Our target is a nucleoid-associated protein of the YbaB/EbfC family, from Katanobacteria.

Target sequence: MFEQMKQLNDLRKQGQKLKSEMERISVEVSEGDVRIKIRGDQEIEEITVDGEKRDDLKKALNKAIKESQKEVSKKLSGMLMDMKVPGL

Starting nanobody, numbered sequentially along the chain: EVQLVESGGGLVQPGGSLRLSCTTSTSLLDFLYLGWYRQAPGKQRELVASISRRGSTDYADSMKGRFTISRDNARNTVFLEMNNLTTEDTAVYYCNALQFILFRGIQDYWGQGTQVTVSS

The two are predicted to dock like this:
Amino acid sequence: MFEQMKQLNDLRKQGQKLKSEMERISVEVSEGDVRIKIRGDQEIEEITVDGEKRDDLKKALNKAIKESQKEVSKKLSGMLMDMKVPGL
Amino acid sequence: EVQLVESGGGLVQPGGSLRLSCTTSTSLLDFLYLGWYRQAPGKQRELVASISRRGSTDYADSMKGRFTISRDNARNTVFLEMNNLTTEDTAVYYCNALQFILFRGIQDYWGQGTQVTVSS
Repeated sequence: MFEQMKQLNDLRKQGQKLKSEMERISVEVSEGDVRIKIRGDQEIEEITVDGEKRDDLKKALNKAIKESQKEVSKKLSGMLMDMKVPGL
Repeated sequence: EVQLVESGGGLVQPGGSLRLSCTTSTSLLDFLYLGWYRQAPGKQRELVASISRRGSTDYADSMKGRFTISRDNARNTVFLEMNNLTTEDTAVYYCNALQFILFRGIQDYWGQGTQVTVSS
């Protein structure tokens, strides 16, 4: 009981730590007239085209990225459970 | 967004039985673990039972033999069957899910809880 609960709590702590580290990473890139600011968790914070914010592109791309991450994560979770890696 | 909704709590007499349900807004296979926790007044939240993505179950020692966790993947529902209840089982019961998301880590989801009260 204590050992299993400790393992689940450790998994939660490690997951929150990873989440925090990914959210703190920020990268800004420019390609031509397009500027993109993106976090380590791949959340797009800003897209500008010719100096104008494009919240429509930001919303659409963030949705696509989240769906891609979700689908990849389903496959990785299955593979990790098959490899007997706890909590991943 | 993932939502967990518990139901089935209520007032029950000592020695009675109760079945809790937790319905998720997404497939149960999206999660590494699903589980039931409980919190009595003035106490810390404690694990009651867990079920892994593969269906492996585990229970807190005090709940073994009395409680059964199960799931229905087609209905996105996790159950907790509780038997031989005593007043010490009085608590708010929470559904919990752990999900791994690449680049985002472990996502920890909780329902709002359902009250179970064991009293004559």

All structures and effects here are computed, from comparisons of predicted interfaces, and none is measured.

We begin with D30N, in the binder's CDR1, where D30 forms a salt bridge with the target's K74. Predicted binding is essentially unchanged. The asparagine only grazes K74, so the bridge seems to contribute little, and the starting design remains our parent, the best so far.

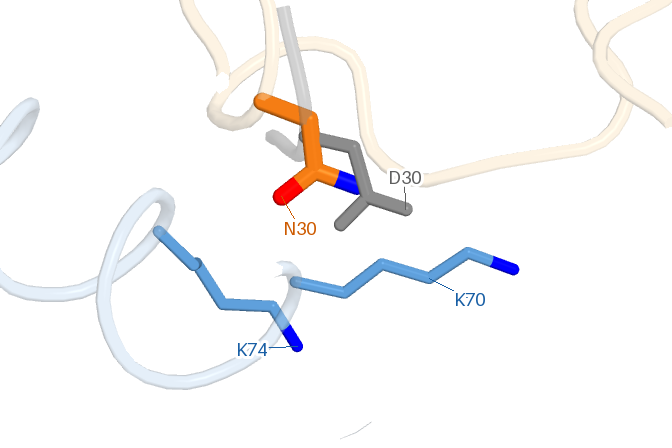
D30N near the target's K70 and K74, with the old side chain in gray, the new in orange and target residues in blue. The close-ups each come from a single predicted structure, whose polar contacts are dashed; a bond that most other predictions lack is treated as absent in the text.

Round two is F100A, in CDR3. The phenylalanine rests against the target's L76 and L88. The substitution is predicted to weaken binding, and no reliable bound arrangement emerges. Alanine is probably too small to cover this hydrophobic surface, so we keep the parent.

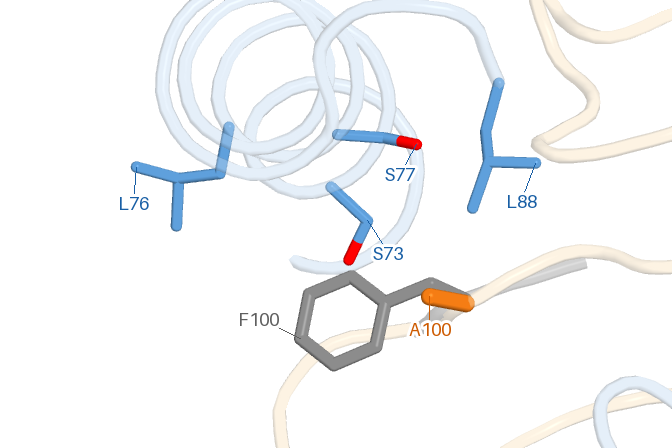
F100A with the target's S73, L76, S77 and L88.

Round three combines Y33M in CDR1 with F100W. Y33 lies against the target's L8, and F100 against those same two leucines. Together they are predicted to strengthen binding, and both enter the parent. The binder shifts: M33 reaches the target's Q4, M5 and L8, while W100 meets S73 and L80 and hydrogen-bonds to S73 through its backbone. The binder's Y37 loses its hydrogen bond to the target's R12. A flexible methionine and a broader ring may fit these helices better, though this round cannot divide the credit.

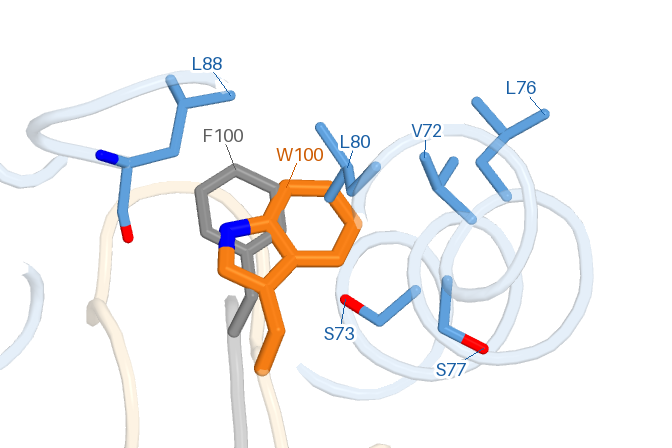
F100W among the target's V72, S73, L76, S77, L80 and L88.

Next comes R53Q in CDR2, where the arginine merely brushes the target's K74, S77 and G78. This is computed to be favorable, and we carry it forward. Q53 hydrogen-bonds to the target's S77, and CDR3 gains contacts with L76, K70 and Q69. A shorter, neutral side chain plausibly suits the nearby hydroxyl, and it removes a positive charge from beside the target's lysine.

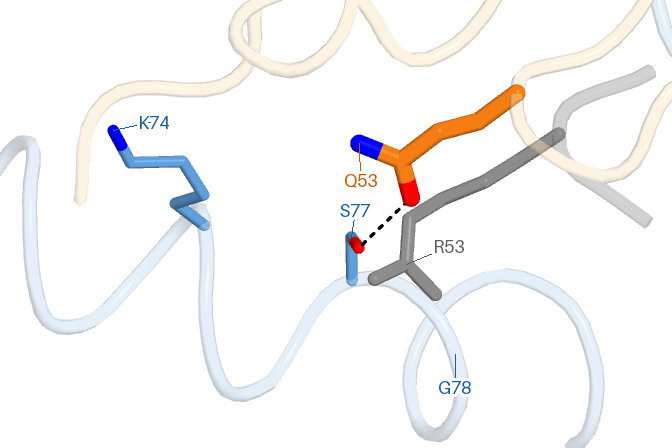
R53Q beside the target's K74, S77 and G78.

In round five we have Y59G, also in CDR2. The tyrosine makes only glancing contact with the target's M1 and F2. Its replacement is predicted to diminish binding, so the parent stands. Glycine sits loosely near the target's Q4, and CDR1 contacts move from Q4, M5 and L8 toward M81. Such slight direct contact explains little; perhaps the tyrosine helps hold the binder's own shape.

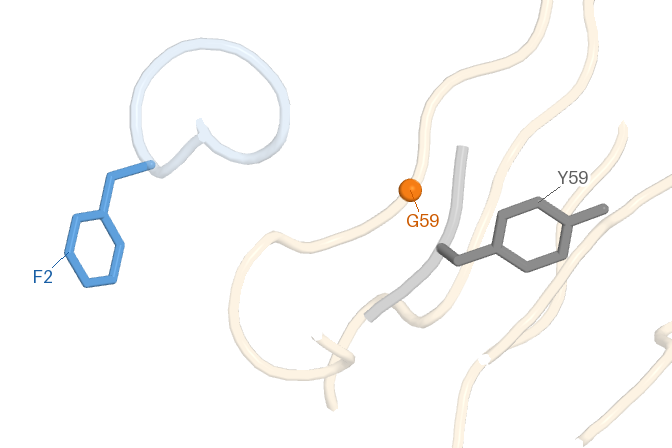
Y59G with the target's F2.

Round six pairs G35Y in CDR1 with N96R in CDR3. Both original residues just skim the target's M5. The pair is predicted to weaken binding greatly and is dropped. The complex can no longer be modelled with confidence. Tyrosine may crowd the space that glycine leaves, or arginine may repel the target's nearby R12; we cannot separate the two.

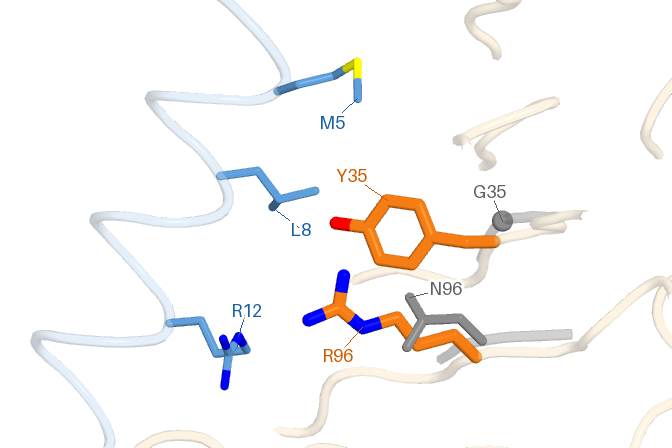
G35Y and N96R with the target's M5, L8 and R12.

Now consider F103Y with G105E, both in CDR3. F103 lightly touches the target's M22, D41, Q42 and Q69, and G105 has no consistent partner. The combination is computed to be highly unfavorable, and we leave it behind. No dependable placement is found, and the old contacts do not tell us why. The loop may need glycine's flexibility, or the new polar groups may sit poorly near the target's acidic D41.

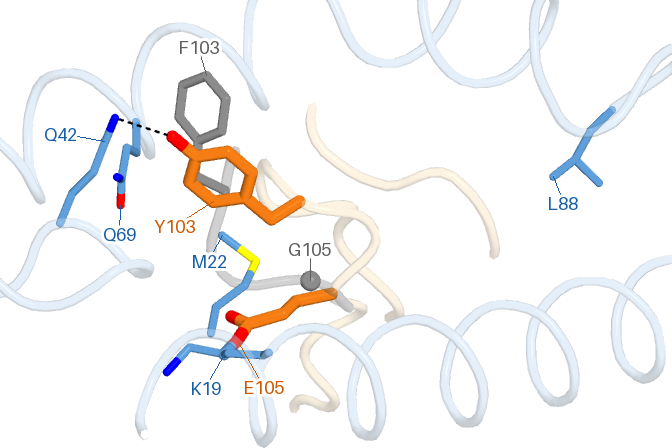
F103Y and G105E with the target's K19, M22, Q42, Q69 and L88.

Round eight is L102A. This CDR3 leucine nestles against the target's Q69 and V72, and its backbone hydrogen-bonds to S73. Shortening it is predicted to diminish binding sharply, and the binder's position becomes uncertain. Alanine could still make the backbone bond, so the leucine side chain is probably what anchors the loop here. We keep it.

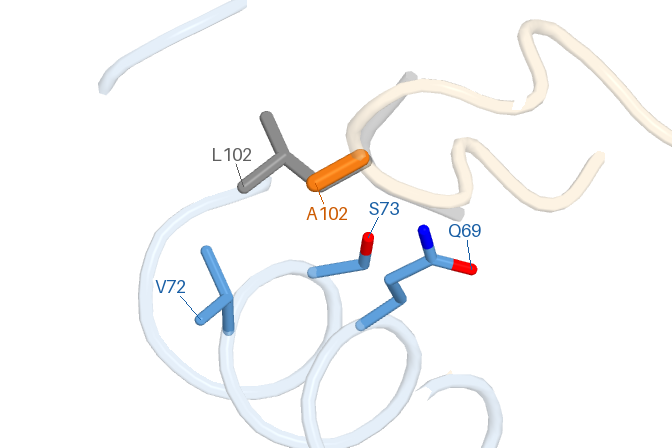
L102A with the target's Q69, V72 and S73.

Round nine brings G35V, at the binder glycine that skims the target's M5. It is computed to be unfavorable and is not retained. Valine does make contact with M5, but the binder's framework L47 loses its own hold on that methionine. The added bulk seems to displace an existing contact, which would fit the result with tyrosine too.

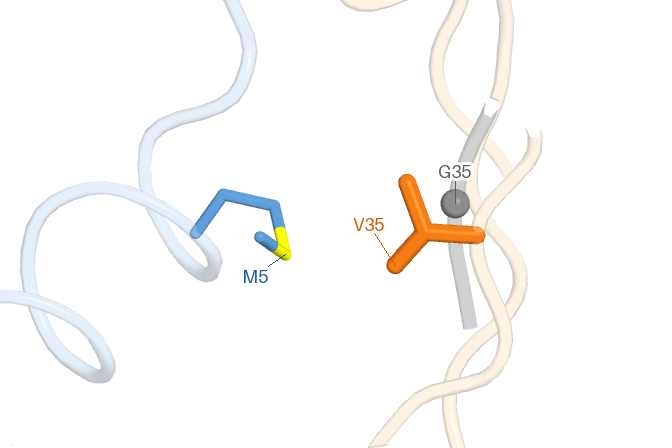
G35V beside the target's M5.

Round ten joins D30K and L32V in CDR1. D30 pairs with the target's K74, while L32 lies against L8, S77 and L80. The two are predicted to weaken binding severely, leaving no convincing complex, and the parent stays. Lysine would face a like charge, and valine has less reach into the hydrophobic patch. Either or both could be responsible.

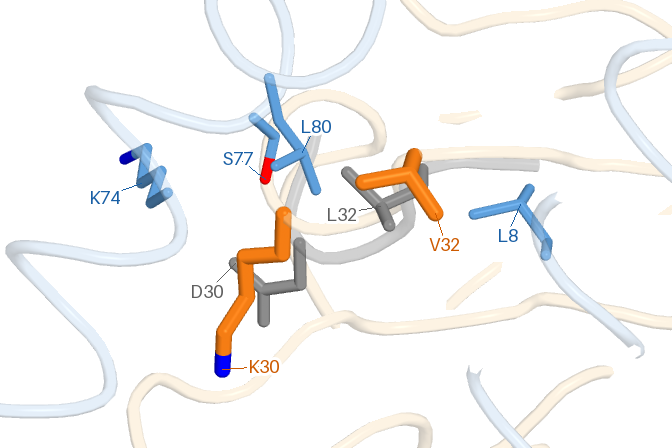
D30K and L32V with the target's L8, K74, S77 and L80.

We turn to D58N in CDR2. The aspartate contacts the target's M1 and F2 and hydrogen-bonds to the F2 backbone. The substitution is predicted to diminish binding, so D58 stays. Asparagine keeps only a faint contact with the target's Q4, and CDR1 again moves toward M81. It seems to give up the hold on the target's N-terminus while offering little in exchange.

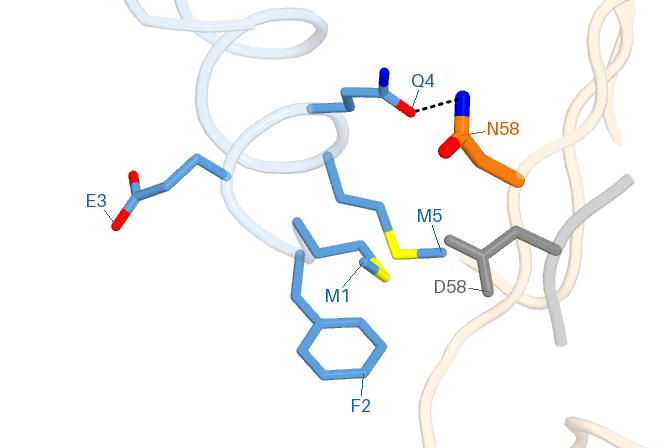
D58N with the target's M1 through M5.

Round twelve is D30E, lengthening the binder acid that pairs with the target's K74. The computed effect is neutral, and the parent is unchanged. Glutamate forms its salt bridge with the target's K70 instead. Since aspartate, asparagine and glutamate all fare alike, this position appears fairly tolerant.

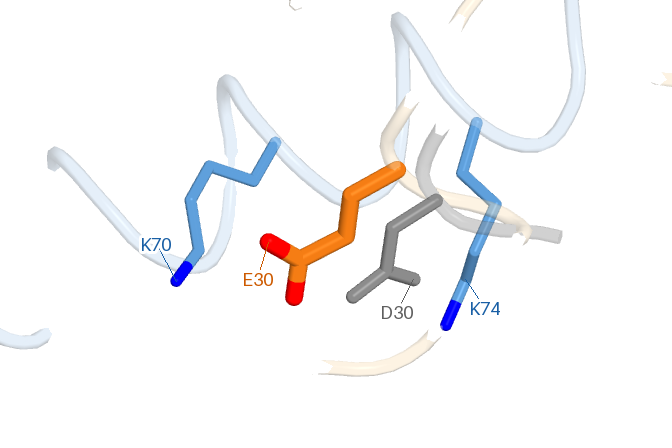
D30E with the target's K70 and K74.

In round thirteen the substitution is D58L, replacing the binder aspartate that holds the target's M1 and F2. This is predicted to boost binding strongly, and it becomes the new parent. Leucine settles against the target's Q4, M5 and L88. The binder's L32 gains M81, and M33 gains M81 and L88. CDR1 sheds the same contacts as it does with D58N, so those losses alone cannot decide the outcome. The likely difference is that leucine builds a hydrophobic cluster with both ends of the target chain, which asparagine cannot do.

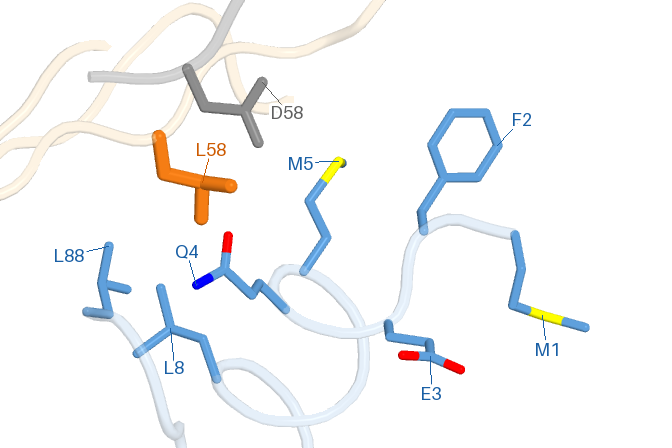
D58L with the target's M1 through M5, L8 and L88.

Round fourteen, W100F, restores the original CDR3 residue. In the parent, tryptophan spans the target's S73, L76, S77 and L80. The reversal is predicted to weaken binding, and we keep tryptophan. Phenylalanine holds only S73 and L80, suggesting that this surface rewards the larger ring. That agrees with the alanine result and supports a contribution from W100 in its own right.

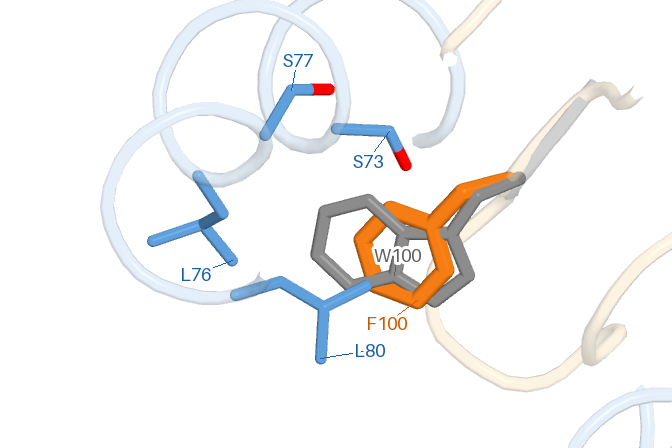
W100F with the target's S73, L76, S77 and L80.

Round fifteen combines L32F in CDR1 with D108Y in CDR3. L32 sits against the target's S77, L80 and M81; D108 forms a salt bridge with R12 and a hydrogen bond with Q16. The pair is computed to be very unfavorable and is discarded. No trustworthy arrangement remains. Phenylalanine may overfill its site, and tyrosine removes the charge that complements R12, but neither effect is isolated.

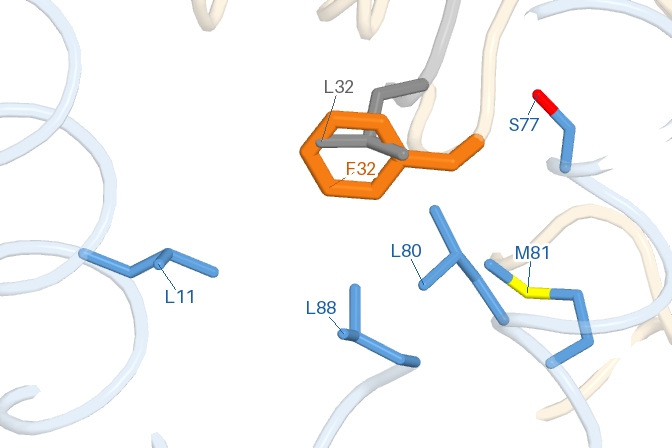
L32F with the target's L11, S77, L80, M81 and L88.

Round sixteen is D108E alone, at that same binder contact with the target's R12 and Q16. Predicted binding holds about steady, so the parent remains. Glutamate preserves both the salt bridge and the hydrogen bond, although the binder's N96 loses its bond to R12. Either acid seems able to serve here.

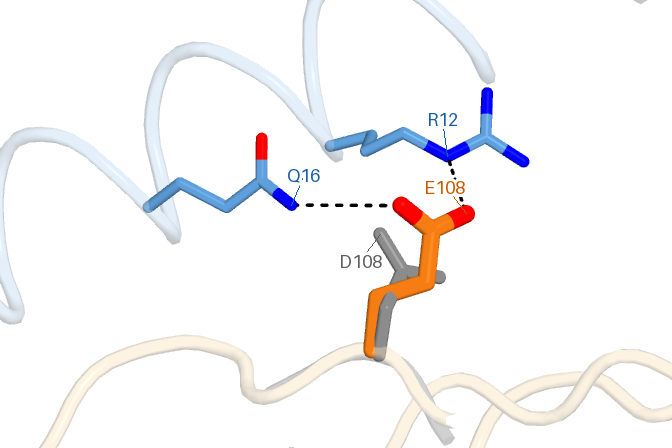
D108E with the target's R12 and Q16.

The best design overall is the parent from round thirteen. It carries Y33M, R53Q, D58L and F100W, and it is predicted to bind far more strongly than the start, with a confidently modelled interface.

Final sequence: EVQLVESGGGLVQPGGSLRLSCTTSTSLLDFLMLGWYRQAPGKQRELVASISQRGSTLYADSMKGRFTISRDNARNTVFLEMNNLTTEDTAVYYCNALQWILFRGIQDYWGQGTQVTVSS

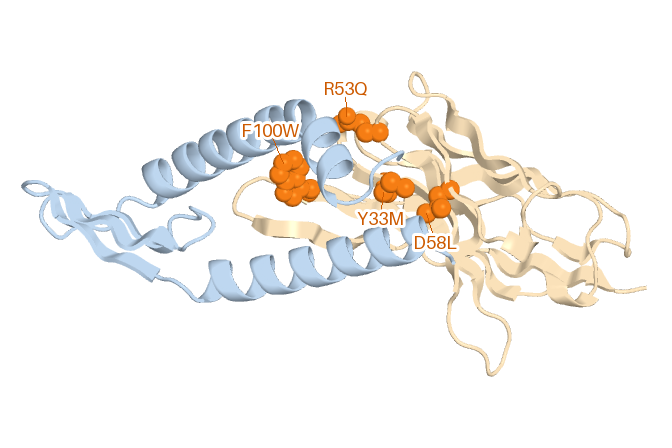
The final complex, with the target in pale blue, the binder in pale orange and the substituted side chains as orange spheres.

So what does this target want? The predictions favor well-fitted hydrophobic side chains. In CDR3, that means a large aromatic at binder position 100, against the target's L76 and L80, and leucine at 102, against V72. In CDR2, it means leucine at 58, against the target's M5 and L88. The binder's L32 and M33 extend this surface over M81, though neither is tested alone.

Around that core, the predictions favor a neutral hydrogen-bonding residue at binder position 53, facing the target's S77, and accept either acid at 108, facing R12 and Q16. The binder's R104 also pairs with the target's D41 and E43, but is never varied. Position 30 can do without its salt bridge.

They disfavor shrinking the binder's residues 100 or 102, adding bulk at G35, and putting asparagine at 58 or glycine at 59. The pairs G35Y with N96R, F103Y with G105E, D30K with L32V, and L32F with D108Y are also predicted to be costly, though we cannot say which member of each is to blame.